Q: The target is a DUF7344 domain-containing protein from Halobacteria: MAGLQQAQRDVSTIFGAFAHHRRRYALRGLRMHENPMSVADLADEVAIRENESPVTEIPAEEVKRVSLSLYHTHIPKLAAANLVQYDRERDSVALTERVEEIEQYRALLTVE

The starting binder is a nanobody: EVQLVESGGGLVQPGGSLRLSCAASRFTSDYYYEYWVRQAPGKGLEWVSEISGSNGRTKYPDSVKGRFTISRDNAKNTLYLQMNSLRPEDTAVYYCAAFVESISGGKYEYEDYRGQGTLVTVSS

Co-folded model of the target and the binder:
Amino acid sequence: MAGLQQAQRDVSTIFGAFAHHRRRYALRGLRMHENPMSVADLADEVAIRENESPVTEIPAEEVKRVSLSLYHTHIPKLAAANLVQYDRERDSVALTERVEEIEQYRALLTVE
Amino acid sequence: EVQLVESGGGLVQPGGSLRLSCAASRFTSDYYYEYWVRQAPGKGLEWVSEISGSNGRTKYPDSVKGRFTISRDNAKNTLYLQMNSLRPEDTAVYYCAAFVESISGGKYEYEDYRGQGTLVTVSS
Repeated sequence: MAGLQQAQRDVSTIFGAFAHHRRRYALRGLRMHENPMSVADLADEVAIRENESPVTEIPAEEVKRVSLSLYHTHIPKLAAANLVQYDRERDSVALTERVEEIEQYRALLTVE
Repeated sequence: EVQLVESGGGLVQPGGSLRLSCAASRFTSDYYYEYWVRQAPGKGLEWVSEISGSNGRTKYPDSVKGRFTISRDNAKNTLYLQMNSLRPEDTAVYYCAAFVESISGGKYEYEDYRGQGTLVTVSS
């Protein structure tokens, strides 16, 4: 019973980390462009990939929506899954070593 | 409260097709995303497809691109996954999920929702 409940919790945690494209794009940005990255720069990278456009062509309100969602929900969910660490002093996000162990993360690097 | 209920899973032969449905409550915000995610026996979760509530844009990983199609019927509040050219590797429990952003009292609120899953078995 305990092992089954643990497996169910593990599924829910991984689901929360990889379900939303902004969380996948954040991990890709850190892996492919710069690690660590400020939340502001990460929001630009996520917005660019989400919109397939340079940040200068994206409405400022849309970049703000991306930034707020990263700050309030996506970074916390990634941190809870131990895939990133948030540095409050620098307002920045870094990959953890655990991210290299997860099969889903490797797949994210090989697509678009 | 939002509830997501999957259906349409079952046994299908390789090369066959199957359509999954996910009945959802009506969302009160245009800023939402819906997803299909799967878990094969003994494996981790794999994202399978995504659709945006605001503009209808869809995305797929290479493993299913060209074979799977996500769609939504807004009148029925139902999300679909059309799966064609099925392979034994597609055997999994398939979950639908949603992420909803809303504004209440001037504050942004964010909620994740998940279904219970439906089993798809691709086997002779």

Where do they meet?

A: On a mostly helical surface. The binder's framework covers target F15, while its CDR loops face target H20, H21, the basic R23 and R24, and the stretch from R65 to K77. All structures and binding effects here are computed predictions, not laboratory measurements. Numbering runs sequentially along each chain, without an antibody scheme. Each trial modifies the template, the best design so far.

Q: The first trial makes S29F, E34L and R57K in the binder. Are they worth keeping?

A: Of the old residues, only R57 has a steady contact, hydrogen bonding to the backbone of target E50. Predicted binding declines, so the template stays. No reliable pose emerges; losing that bond may contribute, but any of the three replacements could be responsible.

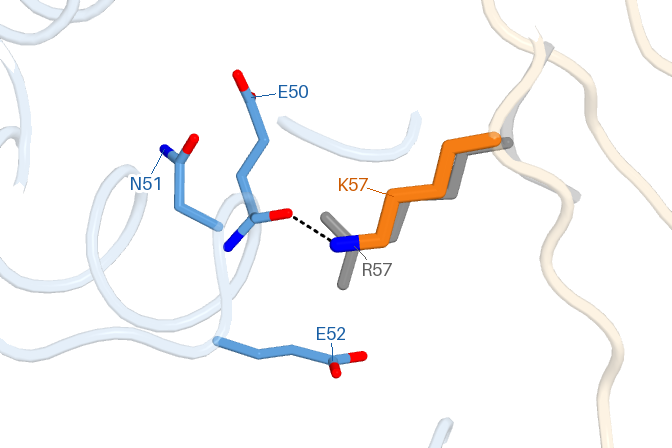
R57K near target E50, N51 and E52, with the old side chain gray, the new one orange and target residues blue. These views use one predicted model apiece and draw its polar contacts as dashes; only those that persist from model to model count as bonds in the text.

Q: Do Y33Q, Y35Q and D112W weaken the interaction?

A: The two CDR1 tyrosines together cover target A19, H20 and H21, and binder D112 forms salt bridges with target R23 and K77. The modelled interaction does weaken, and the pose is uncertain. Giving up both ring packing and charge pairing is a plausible cause.

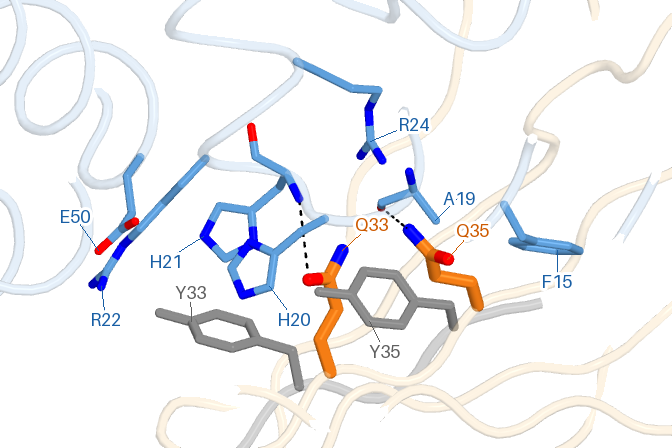
Y33Q and Y35Q near target A19, H20 and H21.

Q: What's the binding outcome of E50Y with E101L?

A: Binder E50 hydrogen bonds to target H21 and pairs with target R24; binder E101 pairs with target R65. A reduction is predicted, with no dependable placement. Both replacements remove acids that probably suit these arginines.

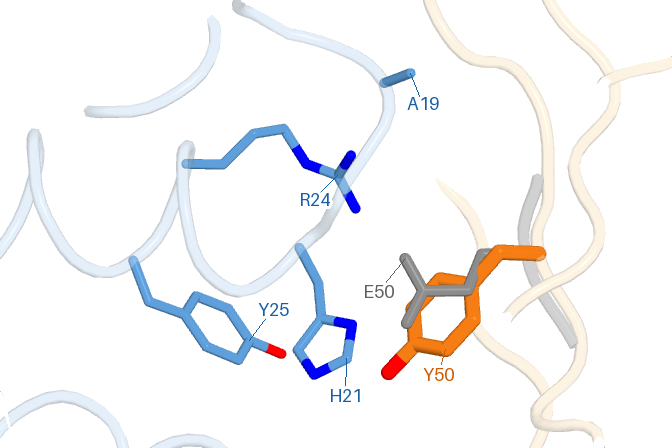
E50Y laid onto the earlier pose, beside target H21, R24 and Y25.

Q: Should F99R go into affinity maturation?

A: F99, in CDR3, rests against target H20, T73 and H74. The replacement is expected to undermine binding, so no. Its contacts are unresolved, but a long, positive side chain may fit poorly near target R23 and K77.

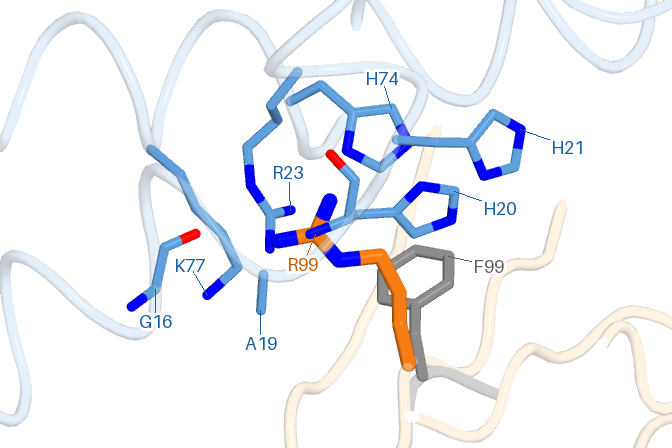
F99R laid onto the earlier pose, near target H20, R23, H74 and K77.

Q: Verdict on Y31E with E50D?

A: Binder Y31 lies against target R65, and binder E50 engages target H21 and R24. The pair is predicted to be detrimental, leaving the pose in doubt. Aspartate keeps the charge but may lack the reach, and losing the tyrosine ring could also matter.

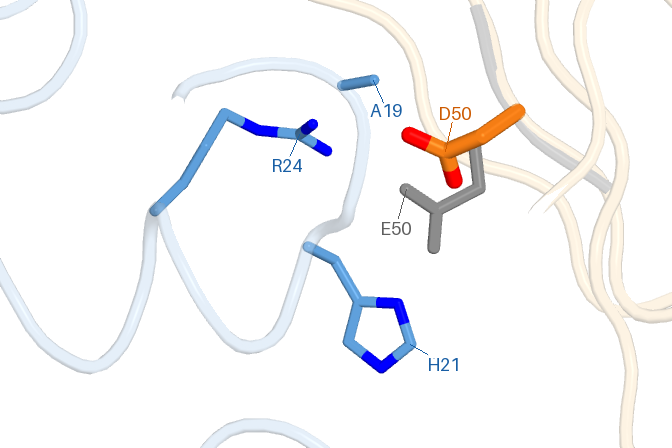
E50D laid onto the earlier pose, near target A19, H21 and R24.

Q: Would binding suffer with Y110F?

A: Y110, in CDR3, contacts target S69, H72 and T73. Predicted binding does suffer, and no clear pose forms. Only a hydroxyl is removed, and it has no modelled hydrogen bond to the target, so the contacts don't explain this.

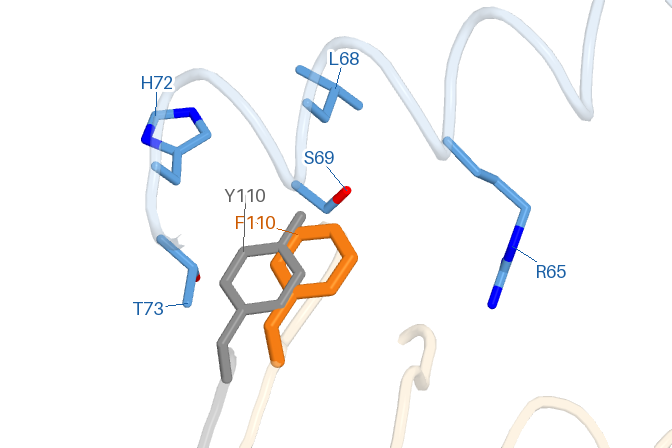
Y110F beside target S69, H72 and T73.

Q: Would Y33M be worth keeping?

A: Binder Y33 sits against target H20 and H21. Computed binding declines, so no. The binder cannot be placed reliably; perhaps flexible methionine supports the starting arrangement less well than a ring does.

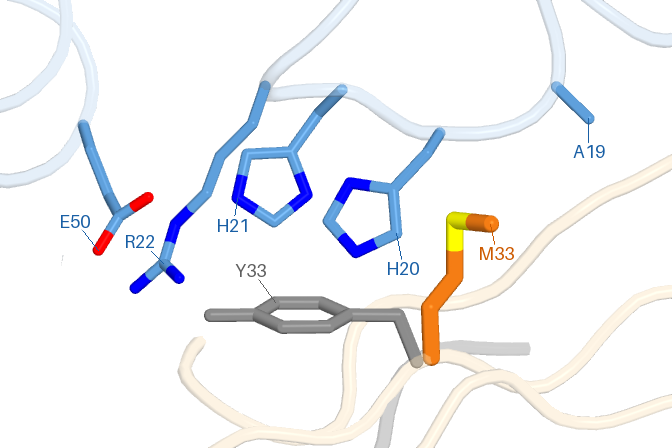
Y33M near target H20, H21 and R22.

Q: Do Y31F, F99Y and D112N loosen the interaction?

A: Binder Y31 touches target R65, binder F99 meets target H20, T73 and H74, and binder D112 pairs with target R23 and K77. Yes, the predicted interaction weakens, without a trustworthy pose. Neutralizing the aspartate is a possible cause, inseparable here from the two hydroxyl changes.

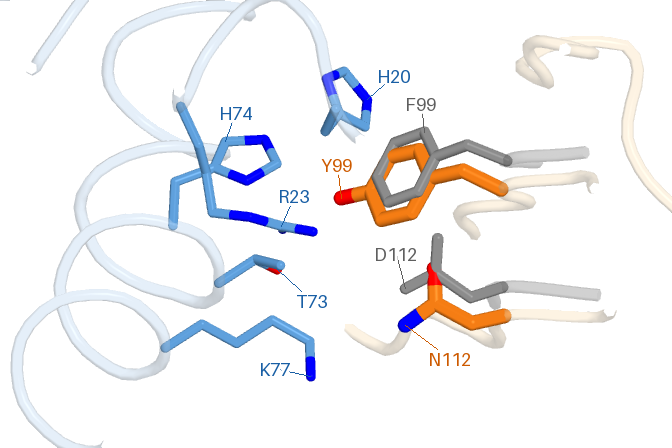
F99Y and D112N near target H20, R23, H74 and K77.

Q: What happens to binding with Y33H, R57N and Y110F?

A: The old residues contact, respectively, target H20 and H21, the target E50 backbone, and target S69, H72 and T73. The prediction is a reduction, with uncertain geometry. Y110F is unfavorable alone, so the other two need not be to blame.

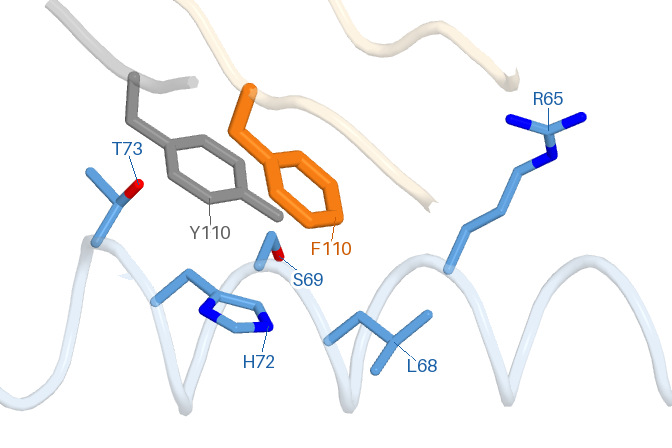
Y110F with target S69, H72 and T73 nearby.

Q: Do Y31D and Y32G belong in a maturation round?

A: Binder Y31 leans on target R65, while its neighbor Y32 has no steady target contact. They are expected to undermine binding, so no. The pose is unsettled. An acid could in principle pair with that arginine, but removing two rings and adding glycine may loosen CDR1.

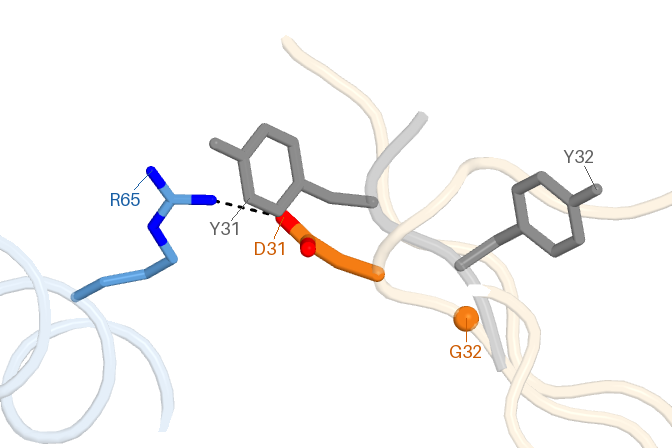
Y31D and Y32G near target R65.

Q: What's the verdict on E101R with D112Q?

A: These CDR3 acids form salt bridges, the first with target R65 and the second with target R23 and K77. The computed effect is detrimental, with no convincing pose. Reversing one charge and erasing another probably makes the loop a poorer match for this basic surface.

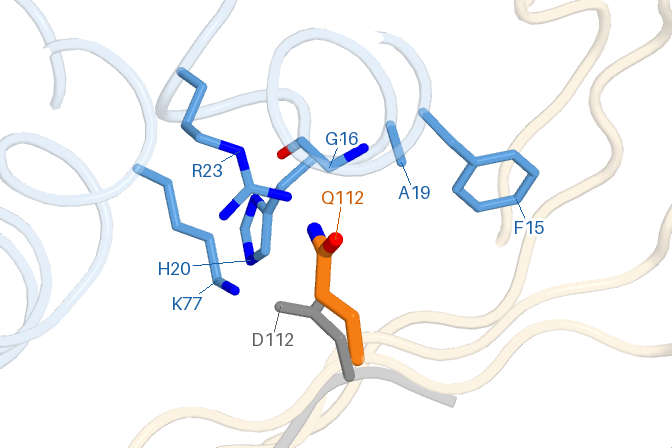
D112Q laid onto the earlier pose, near target H20, R23 and K77.

Q: The template is still the starting design. Would binding suffer with F99S?

A: The ring being replaced contacts target H20, T73 and H74. No, predicted binding improves, and this becomes the template. Serine only grazes target H20, but the pose shifts. Binder E101 gains a salt bridge with target R22, and binder Y108 leaves target R65 and picks up S69 and H72. Binder Y33 and Y110 lose target H20 and S69, respectively. Removing the bulky ring may let the binder settle more favorably.

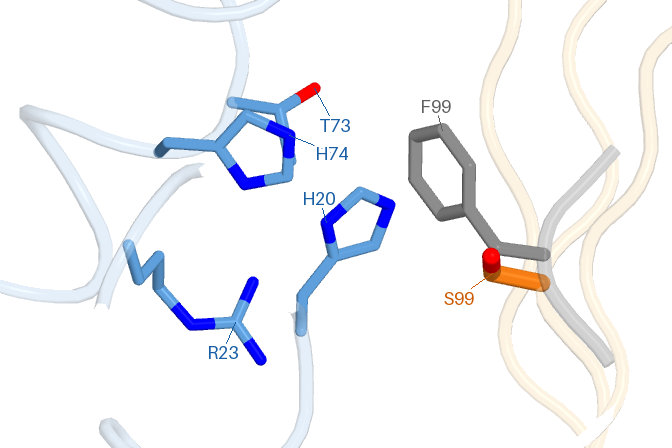
F99S near target H20, R23, T73 and H74.

Q: Would S99F with I103P be worth adopting?

A: Binder S99 just brushes target H20, and binder I103 rests on target R65 and L68. Modelled binding declines sharply, so no, and the pose becomes unreliable. Restoring the ring probably undoes the previous gain, while proline may also distort CDR3.

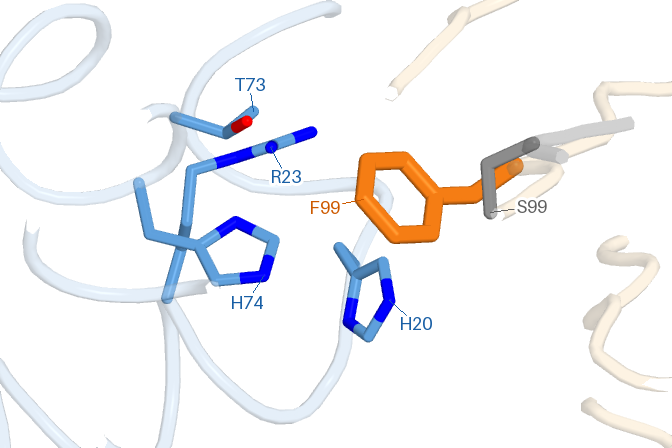
S99F beside target H20, R23, T73 and H74.

Q: Do Y33L and K59E weaken the interaction?

A: In this template, binder Y33 touches target H21, and binder K59 hydrogen bonds to target Y25. No, the predicted interaction tightens greatly, and both are carried forward. Leucine contacts target H20 and H21. Glutamate hydrogen bonds to and lies against target Y25, and adds a salt bridge with target R24. Binder W47 also gains target F18 and A19, and binder E50 bonds to the target H21 backbone. Removing a positive charge near an arginine and refitting CDR1 may both help; neither is isolated.

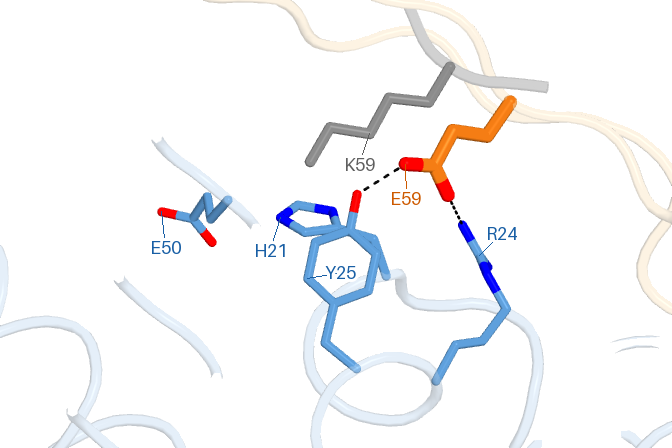
K59E near target H21, R24 and Y25.

Q: What's the binding outcome of S54R, E59W and S99E?

A: Binder S54 has no steady partner, E59 engages target R24 and Y25, and binder S99 skims target H20. An improvement is predicted, and all three enter the template. The arginine forms a salt bridge with target E62. The tryptophan gives up the bridge to target R24, but covers target H21 and still hydrogen bonds to target Y25. The glutamate touches target H20 and pairs with target R23. The new charge pairs plausibly outweigh the lost one, though the credit cannot be divided.

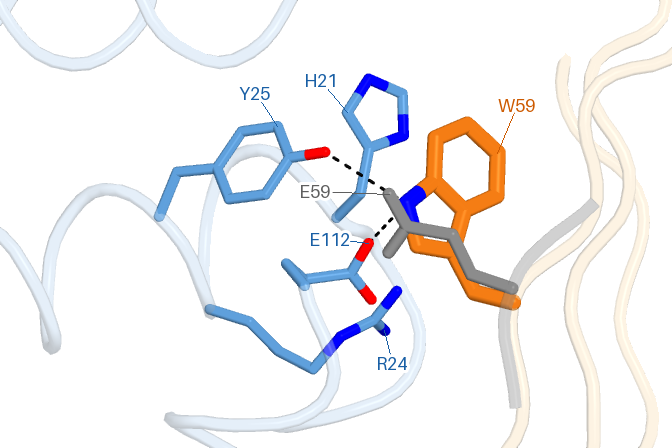
E59W beside target H21, R24 and Y25.

Q: Should Y35I, Y108H and Y110R go forward for maturation?

A: Binder Y35 covers target F15, G16 and A19. Binder Y108 lies along target L68, S69 and H72 and hydrogen bonds to T73, while binder Y110 meets target T73 and K77. No; they are expected to undermine binding severely. The pose shifts, isoleucine retains only target A19, and neither new CDR3 residue holds a steady contact. Losing so much tyrosine packing at once is the likely cost.

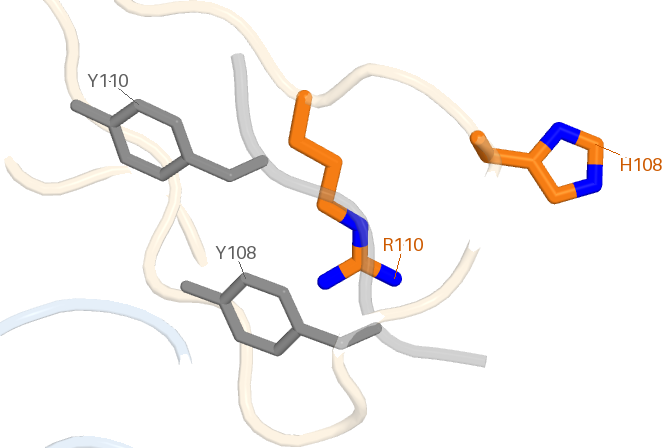
Y108H and Y110R, with the old binder laid onto the new pose.

Q: Verdict on Y31G with E101A?

A: Binder Y31 rests on target R65, and binder E101 pairs with target R22. The prediction is strongly detrimental. Neither small residue keeps a steady contact, the pose moves, and binder L33, R57 and E99 lose contacts too. The old pair may help hold the whole binder in position.

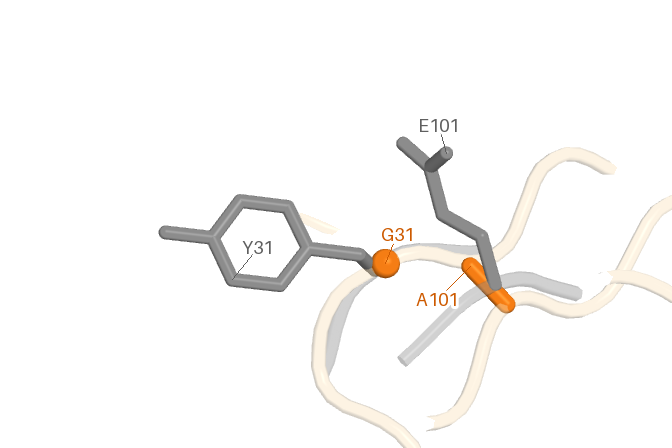
E101A and Y31G, with the old binder laid onto the new pose.

Q: Would binding suffer with R57W and E99H?

A: Binder R57 hydrogen bonds to target Y25 and the target E50 backbone, and pairs with target E52. Binder E99 engages target H20 and R23. Yes, modelled binding suffers. Tryptophan lies against target E50, N51 and E52, histidine keeps only target H20, and binder Y110 loses target K77. Packing apparently fails to make up for the lost polar bonds.

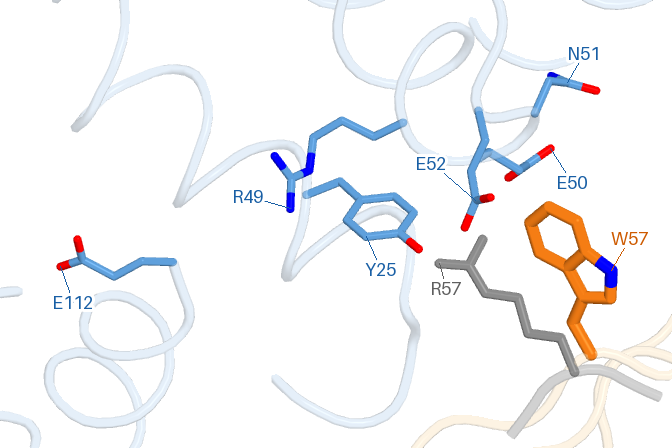
R57W near target Y25, E50, N51 and E52.

Q: Are S102D and Y110M worth keeping?

A: Binder S102 has no steady contact, and Y110 touches target T73 and K77. Not especially; predicted binding barely changes, so the template stays. Aspartate finds no partner, and methionine retains only target T73. This suggests the ring at binder position 110 is dispensable in this pose.

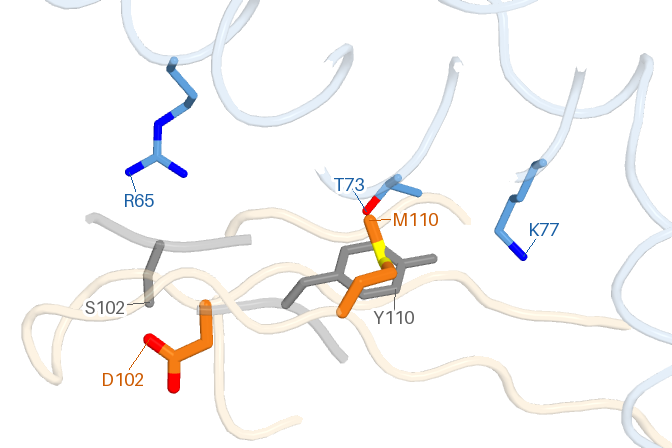
Y110M and S102D near target R65, T73 and K77.

Q: Which design comes out best overall?

A: The one carrying Y33L, S54R, K59W and F99E relative to the start, with far better predicted binding: EVQLVESGGGLVQPGGSLRLSCAASRFTSDYYLEYWVRQAPGKGLEWVSEISGRNGRTWYPDSVKGRFTISRDNAKNTLYLQMNSLRPEDTAVYYCAAEVESISGGKYEYEDYRGQGTLVTVSS

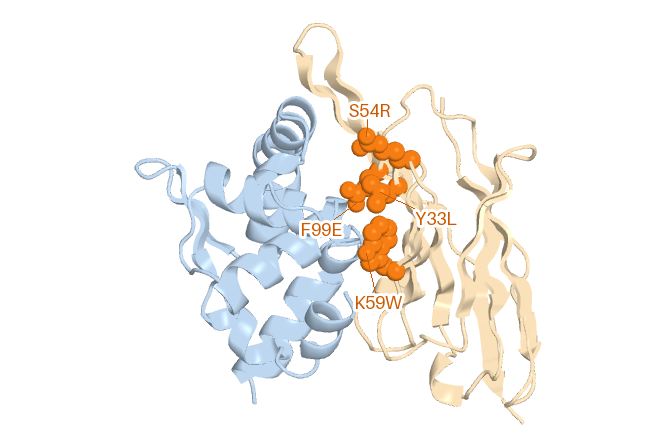
The whole final complex, with the target pale blue, the binder pale orange and side chains that differ from the start as orange spheres.

Q: What does this target want from a binder?

A: The predictions favor matched charges. Binder acids at 50, 99, 101 and 112 meet target R24, R23, R22 and K77, respectively, while binder arginines at 54 and 57 reach target E62 and E52.

They also favor broad packing: binder Y31 on target R65, binder L33 and W59 around target H21, and binder I103 and Y108 along the helix bearing target L68. Binder Y35 and framework residues V37, L45 and Y95 surround target F15, though no trial varies the framework.

They disfavor phenylalanine or arginine at binder position 99, removing the paired CDR3 acids, and stripping several contacting tyrosines together. Methionine appears tolerable at binder position 110 in the final pose. Most replacements come in groups, so these preferences are firmer for combinations than for single residues.